Design review of a minibinder against RsfS

The starting design was a helical minibinder of 68 residues, set against the ribosomal silencing factor RsfS from Chloroflexota.

Target sequence: MEGQTLVQVHPTSNEQDDPLALAHRILEIFEEKQAEDLLLLDMRPVTLIADYFLISTTTSARQSRAVIDEVATRIKQEMGTHPLGIHGHPESGWVIMDYGSVVVHVFDPERRAYYDLEGLWADAPVVVRVA

Starting binder sequence: MSRRELRRRARRAYRRALRLGFDPDTIFLVLRLLKAAAELRGDDDDEDSDEEAEATIEAAEEIIEESA

The binder's first helix ran from the target's Leu48 and Ile49 loop to the strand bearing His87. Its connecting loop rested on target Trp94 and Ile96, and its second helix passed target Tyr115, Leu120 and Trp121 on the way back to Leu48. All structures and outcomes here are computed predictions, untested by experiment.

1. Arg11Phe and Leu31Trp changed both contact helices. Arg11 had hydrogen-bonded to the backbone of target Leu48 and Ile49, while Leu31 lay against target Trp94 and Trp121. Following these swaps, the binder was predicted to bind far less tightly than the starting design. No reliable pose emerged. Lost hydrogen bonds or crowding by tryptophan could have been responsible.

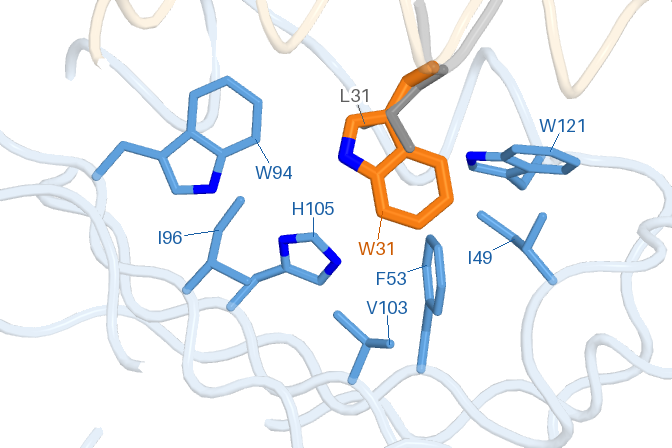
Leu31Trp near target Trp94 and Trp121, with the old side chain gray, the new one orange and target residues blue. Dashes in these pictures mark polar contacts in a single prediction; some don't hold up in repeat predictions, and the text doesn't count them.

2. Arg11Tyr replaced the same arginine, and Lys35Val shortened a second-helix residue touching target Leu120 and Trp121. This mutant bound far worse, according to the prediction, and could not be placed with confidence. Both swaps removed long, flexible side chains whose reach may have mattered.

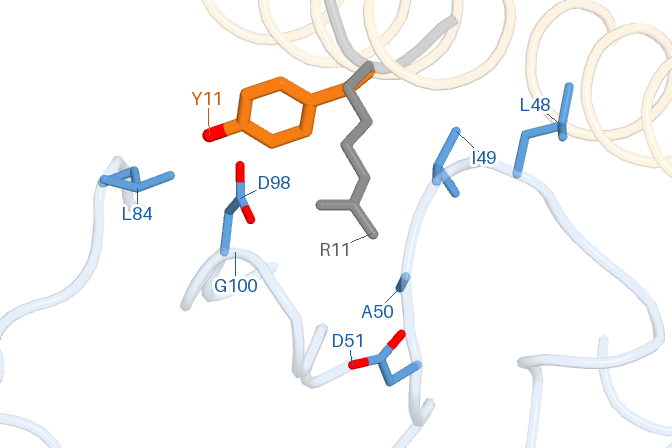
Arg11Tyr, laid onto the earlier design's pose, near target Leu48, Ile49 and Asp51.

3. Lys35Ile alone altered the contact with target Leu120 and Trp121. In terms of predicted binding, it was a step backward from the running best. The pose was uncertain, but a branched side chain may be unable to lie along those residues as lysine's long stem did.

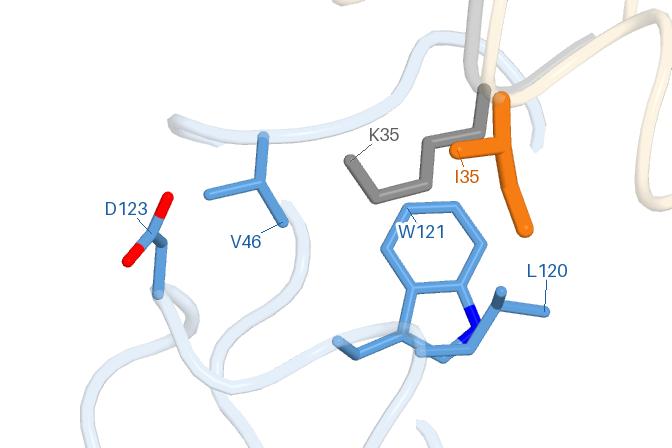
Lys35Ile near target Leu120, Trp121 and Asp123.

4. Phe22Met replaced the loop's ring, which rested on target His87, Gly88, Trp94 and Ile96, and Asp25Gln lengthened a second-helix residue hydrogen-bonded to target Tyr115. The mutant was expected to bind far less strongly. It had no dependable pose. Loss of the broad aromatic contact was a plausible cause, though neither swap was isolated.

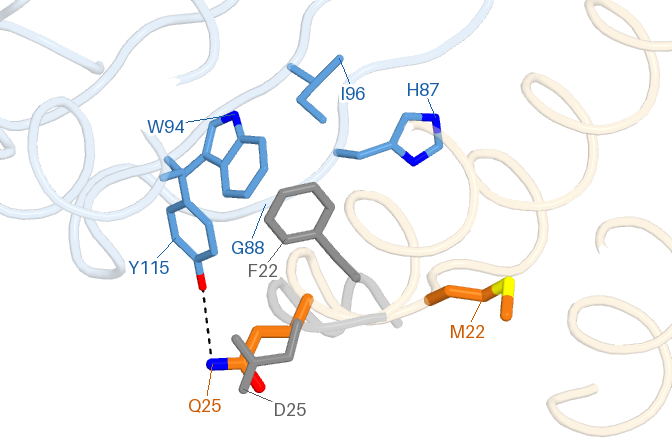
Phe22Met and Asp25Gln near target His87, Trp94 and Tyr115.

5. Leu40Ile changed a second-helix residue with no consistent target contact. After the swap, the binder was predicted to bind about as tightly as the running best, and leucine stayed. Isoleucine found no lasting partner either, which probably explains the indifference.

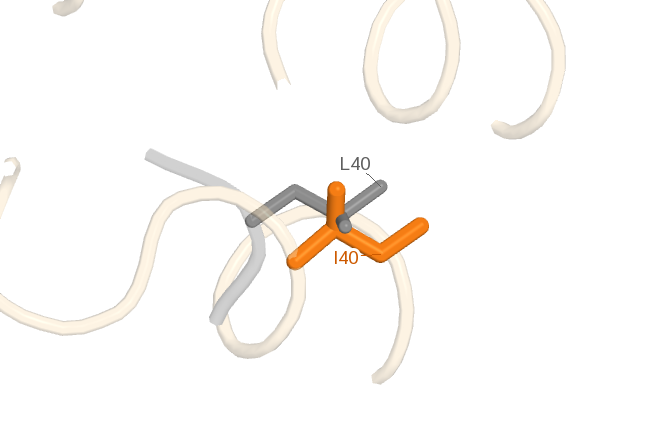
Leu40Ile, with no target residue close enough to draw.

6. Leu18Val, Pro24Ala, Asp25Gly and Ile27Met flanked the binder's loop. On the target, Leu18 had touched His87, Pro24 both Trp94 and Tyr115, Asp25 Tyr115, and Ile27 Trp94. The mutant was computed to bind far worse, without a trustworthy pose. The swaps may together have thinned the packing and loosened the start of the second helix.

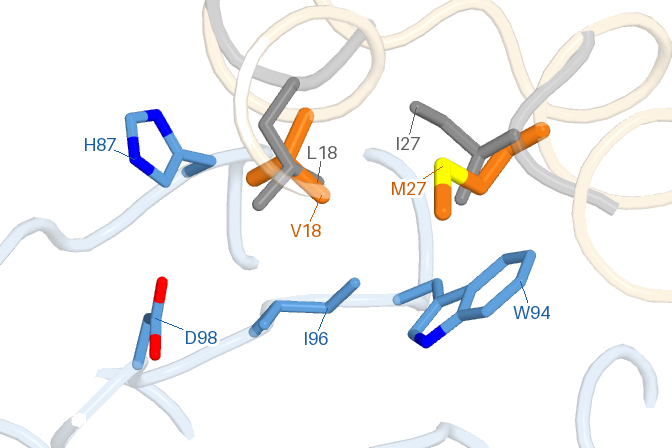
Leu18Val and Ile27Met near target His87, Trp94 and Ile96.

7. Leu31Met altered the residue against target Trp94 and Trp121. For predicted binding, it was neither a gain nor a loss, and it was not adopted. Methionine kept only the Trp94 contact, suggesting some latitude in how this site was filled.

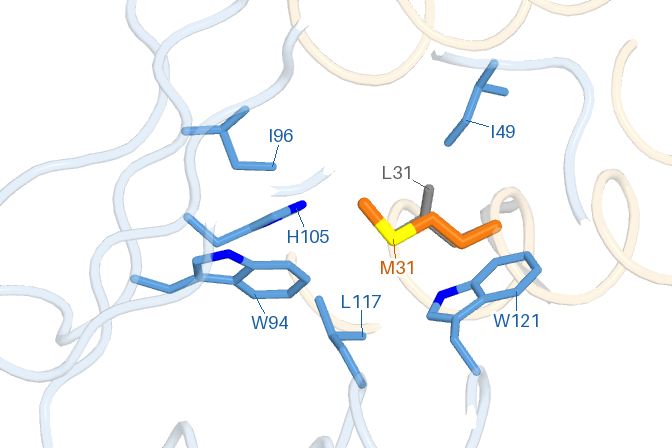
Leu31Met near target Trp94, Leu117 and Trp121.

8. Phe22Tyr added a hydroxyl to the ring on the target's Trp94 patch, and Leu34Lys replaced a second-helix leucine touching target Ile49. The mutant was predicted to bind far less strongly. Its placement was unresolved. Either swap could have forced a polar group against a nonpolar surface.

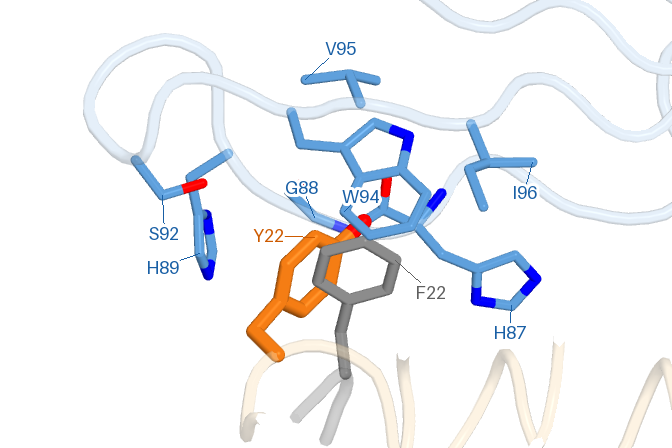
Phe22Tyr, laid onto the earlier design's pose, near target His87, Gly88 and Trp94.

9. Asp25Asn removed the charge from the partner of target Tyr115. With this swap, the binder was expected to hold about as tightly as the running best, which stood. Asparagine preserved the hydrogen bond, so the charge appeared dispensable.

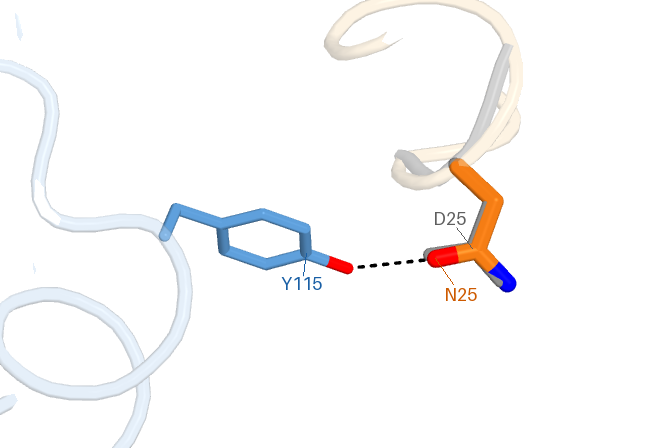
Asp25Asn beside target Tyr115.

10. Ala37Asp put a charge on the second helix where alanine had grazed target Leu48. The mutant bound about equally in the prediction and was set aside. Aspartate stayed marginal, probably facing solvent. Binder Leu18, Leu31 and Ala38 gained contacts with target Ile96, Leu117 and Val46, respectively, without evident benefit.

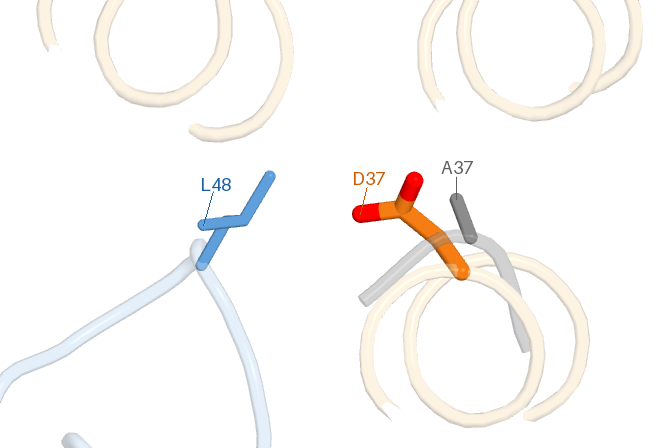
Ala37Asp beside target Leu48.

11. Arg11Asn shortened the side chain bonded to the target's Leu48 and Ile49 backbone, and Leu18Phe enlarged the one on target His87. In modelled binding, the pair was a step back from the running best. No pose was reliable. Asparagine may have fallen short of the backbone, or phenylalanine may have fitted poorly.

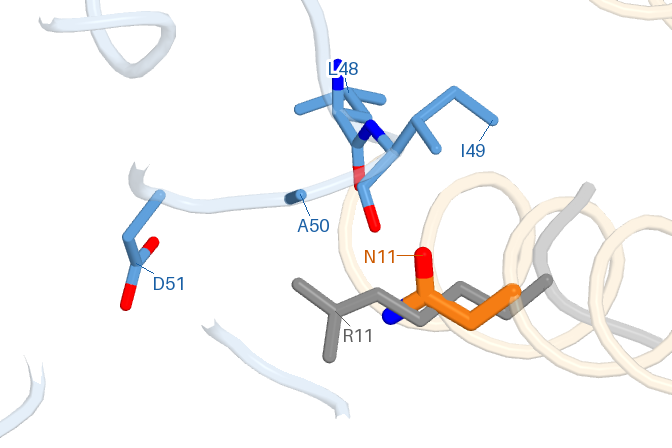
Arg11Asn near target Leu48, Ile49 and Asp51.

12. Asp25Ser and Lys35Ile changed the partner of target Tyr115 and the residue along target Leu120 and Trp121. The mutant was computed to bind far less strongly and lacked a credible pose. Lys35Ile had been unfavorable alone, and serine may have added to the cost.

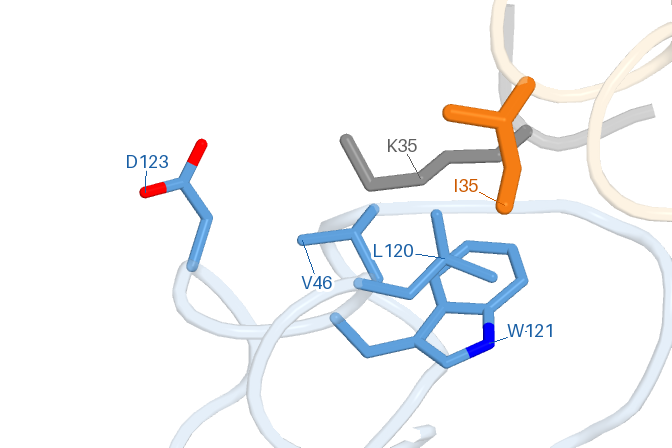
Lys35Ile near target Val46, Leu120 and Trp121.

13. Leu31Thr placed a smaller, more polar residue where leucine met target Trp94 and Trp121. Following the swap, predicted binding was about as tight as before, leaving the starting design as the running best. Threonine kept the Trp121 contact, while binder Arg11 reached target Ala50 and binder Leu18 reached target Ile96, perhaps compensating.

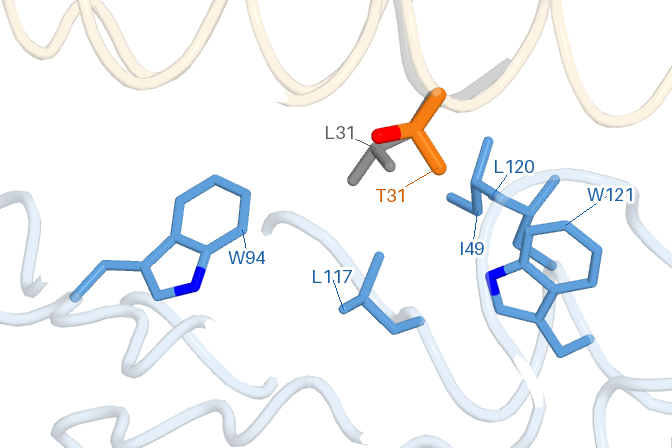
Leu31Thr near target Trp94 and Trp121.

14. Arg19Glu reversed a first-helix charge that skimmed target His87, and Ala38Tyr enlarged a second-helix residue on target Thr47 and Leu48. The mutant was predicted to bind better and became the running best. Tyr38 lay along the target loop from Pro45 to Leu48 and hydrogen-bonded to the Pro45 backbone, whereas Glu19 stayed peripheral, making tyrosine the likelier contributor. Binder Leu18 and Leu31 picked up target Ile96 and Leu117, respectively, and binder Arg7 left target Leu48.

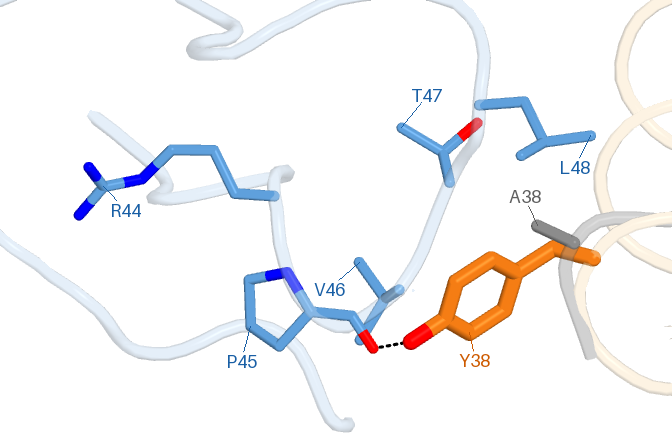
Ala38Tyr beside target Pro45, Val46, Thr47 and Leu48.

15. Ala10Thr enlarged a first-helix residue touching target Leu48. In predicted binding, it was a large improvement over the running best and was carried forward. Threonine touched both Leu48 and Ile49, probably filling spare room against that target loop. Binder Arg7 regained target Leu48, while binder Leu31 lost target Leu117.

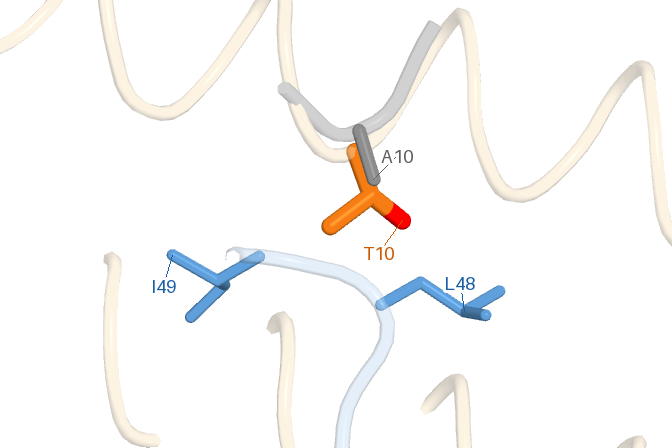
Ala10Thr beside target Leu48 and Ile49.

16. Tyr38His changed the ring spanning target Pro45 to Leu48. The mutant was expected to bind less strongly, so tyrosine stayed. Histidine hydrogen-bonded to the backbone of target Val46 and still covered Val46 to Leu48, but missed Pro45. The larger, less polar ring apparently suited this loop better.

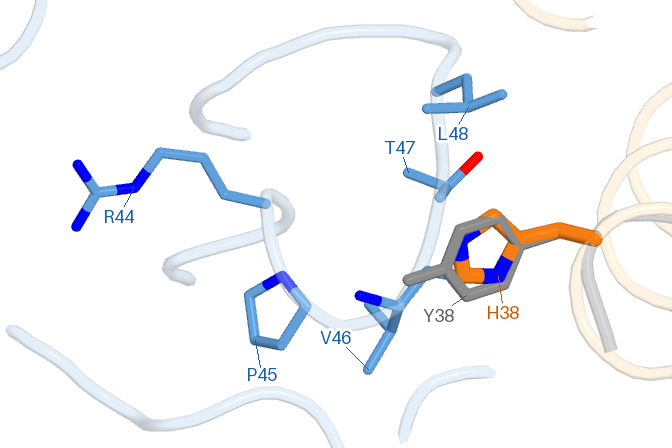
Tyr38His beside target Pro45, Val46 and Leu48.

17. Phe22Leu and Tyr38Ala removed the rings on the target's Trp94 patch and Pro45 loop. After these swaps, the binder was predicted to bind less tightly, and neither was kept. Leu22 made no persistent contact and Ala38 touched only target Leu48, so lost packing at either site could have contributed.

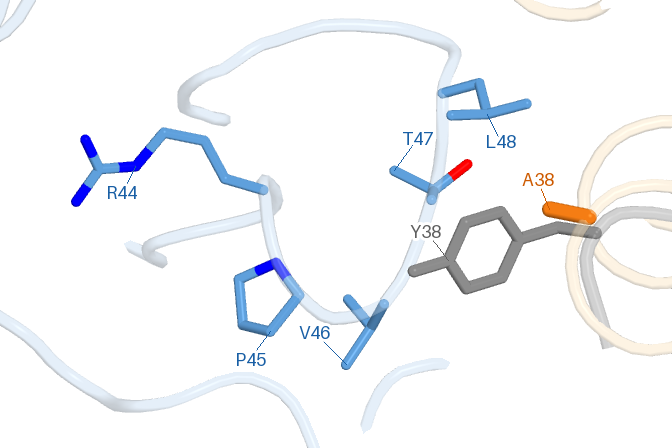
Tyr38Ala beside target Pro45, Thr47 and Leu48.

18. Tyr14Phe on the first helix came with Phe28Val, Leu31Met and Gly42Lys on the second. On the target, Tyr14 had touched Ile49 and Val103, Phe28 had touched Tyr115 and Leu117, and Leu31 had touched Trp121; Gly42 had no regular partner. The mutant was computed to bind better and became the running best. Phe14 kept its contacts, Val28 met target Trp94, Lys42 brushed target Pro45, and Met31 reached target Ile49, Phe53, Leu117 and Trp121. Binder Lys35 traded packing on target Leu120 for a hydrogen bond to its backbone. Binder Arg15 lost its salt bridge to target Asp98, Asp25 lost its bond to target Tyr115, and Glu39 approached the like-charged target Asp123. Since Leu31Met alone had been neutral earlier, the smaller Val28 may have made room for it, but no single swap could be credited.

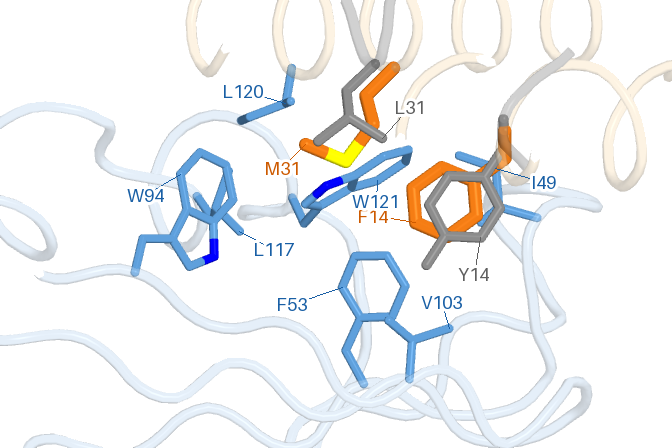
Leu31Met and Tyr14Phe near target Ile49, Phe53, Val103 and Trp121.

19. Ile27Leu altered a residue in glancing contact with target Trp94, and Ile64Val trimmed a third-helix residue with no stable target contact. For predicted binding, the pair was neither a gain nor a loss and was not kept. Leu27 settled against Trp94 and binder Arg15 recovered its salt bridge to target Asp98. The contacts did not explain why no gain followed.

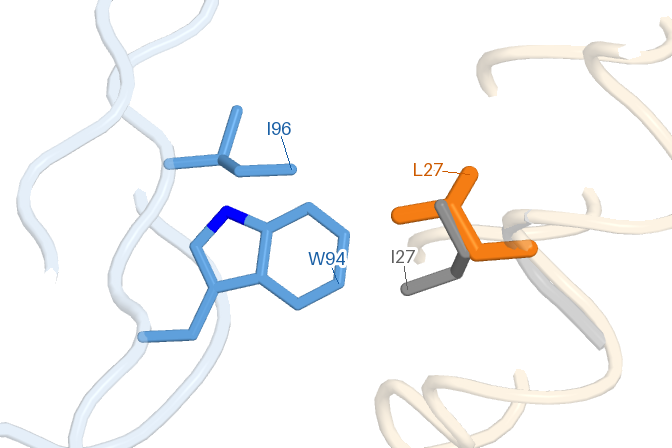
Ile27Leu near target Trp94 and Ile96.

The overall best was mutant 18, carrying Ala10Thr, Tyr14Phe, Arg19Glu, Phe28Val, Leu31Met, Ala38Tyr and Gly42Lys. It was predicted to bind far better than the starting design, with a confidently modelled interface.

Final binder sequence: MSRRELRRRTRRAFRRALELGFDPDTIVLVMRLLKAAYELRKDDDDEDSDEEAEATIEAAEEIIEESA

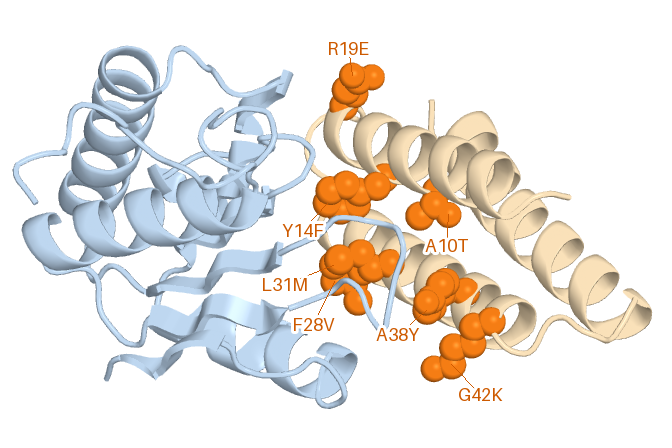
The final complex, with the target pale blue, the binder pale orange and side chains that differ from the start as orange spheres.

The predictions favored close coverage of the target loop from Pro45 to Ile49. Threonine at binder position 10 gave the clearest single gain, and tyrosine at 38 outperformed histidine. They also favored a nonpolar center, with binder Phe14, Met31 and Leu34 around target Ile49, and binder Phe22, Pro24 and Val28 on target Trp94. Position 31 tolerated leucine, methionine or threonine, and the polar links to target Asp98 and Tyr115 appeared expendable.

The predictions disfavored isoleucine in place of binder Lys35, whose long side chain lay against target Trp121. Every mutant that replaced binder Arg11 or Phe22 also fared worse, as did those with tryptophan at 31 or lysine at 34, though these swaps always came with others. The cautious reading was to keep arginine at 11 and phenylalanine at 22, and to avoid adding great bulk or charge to the nonpolar center.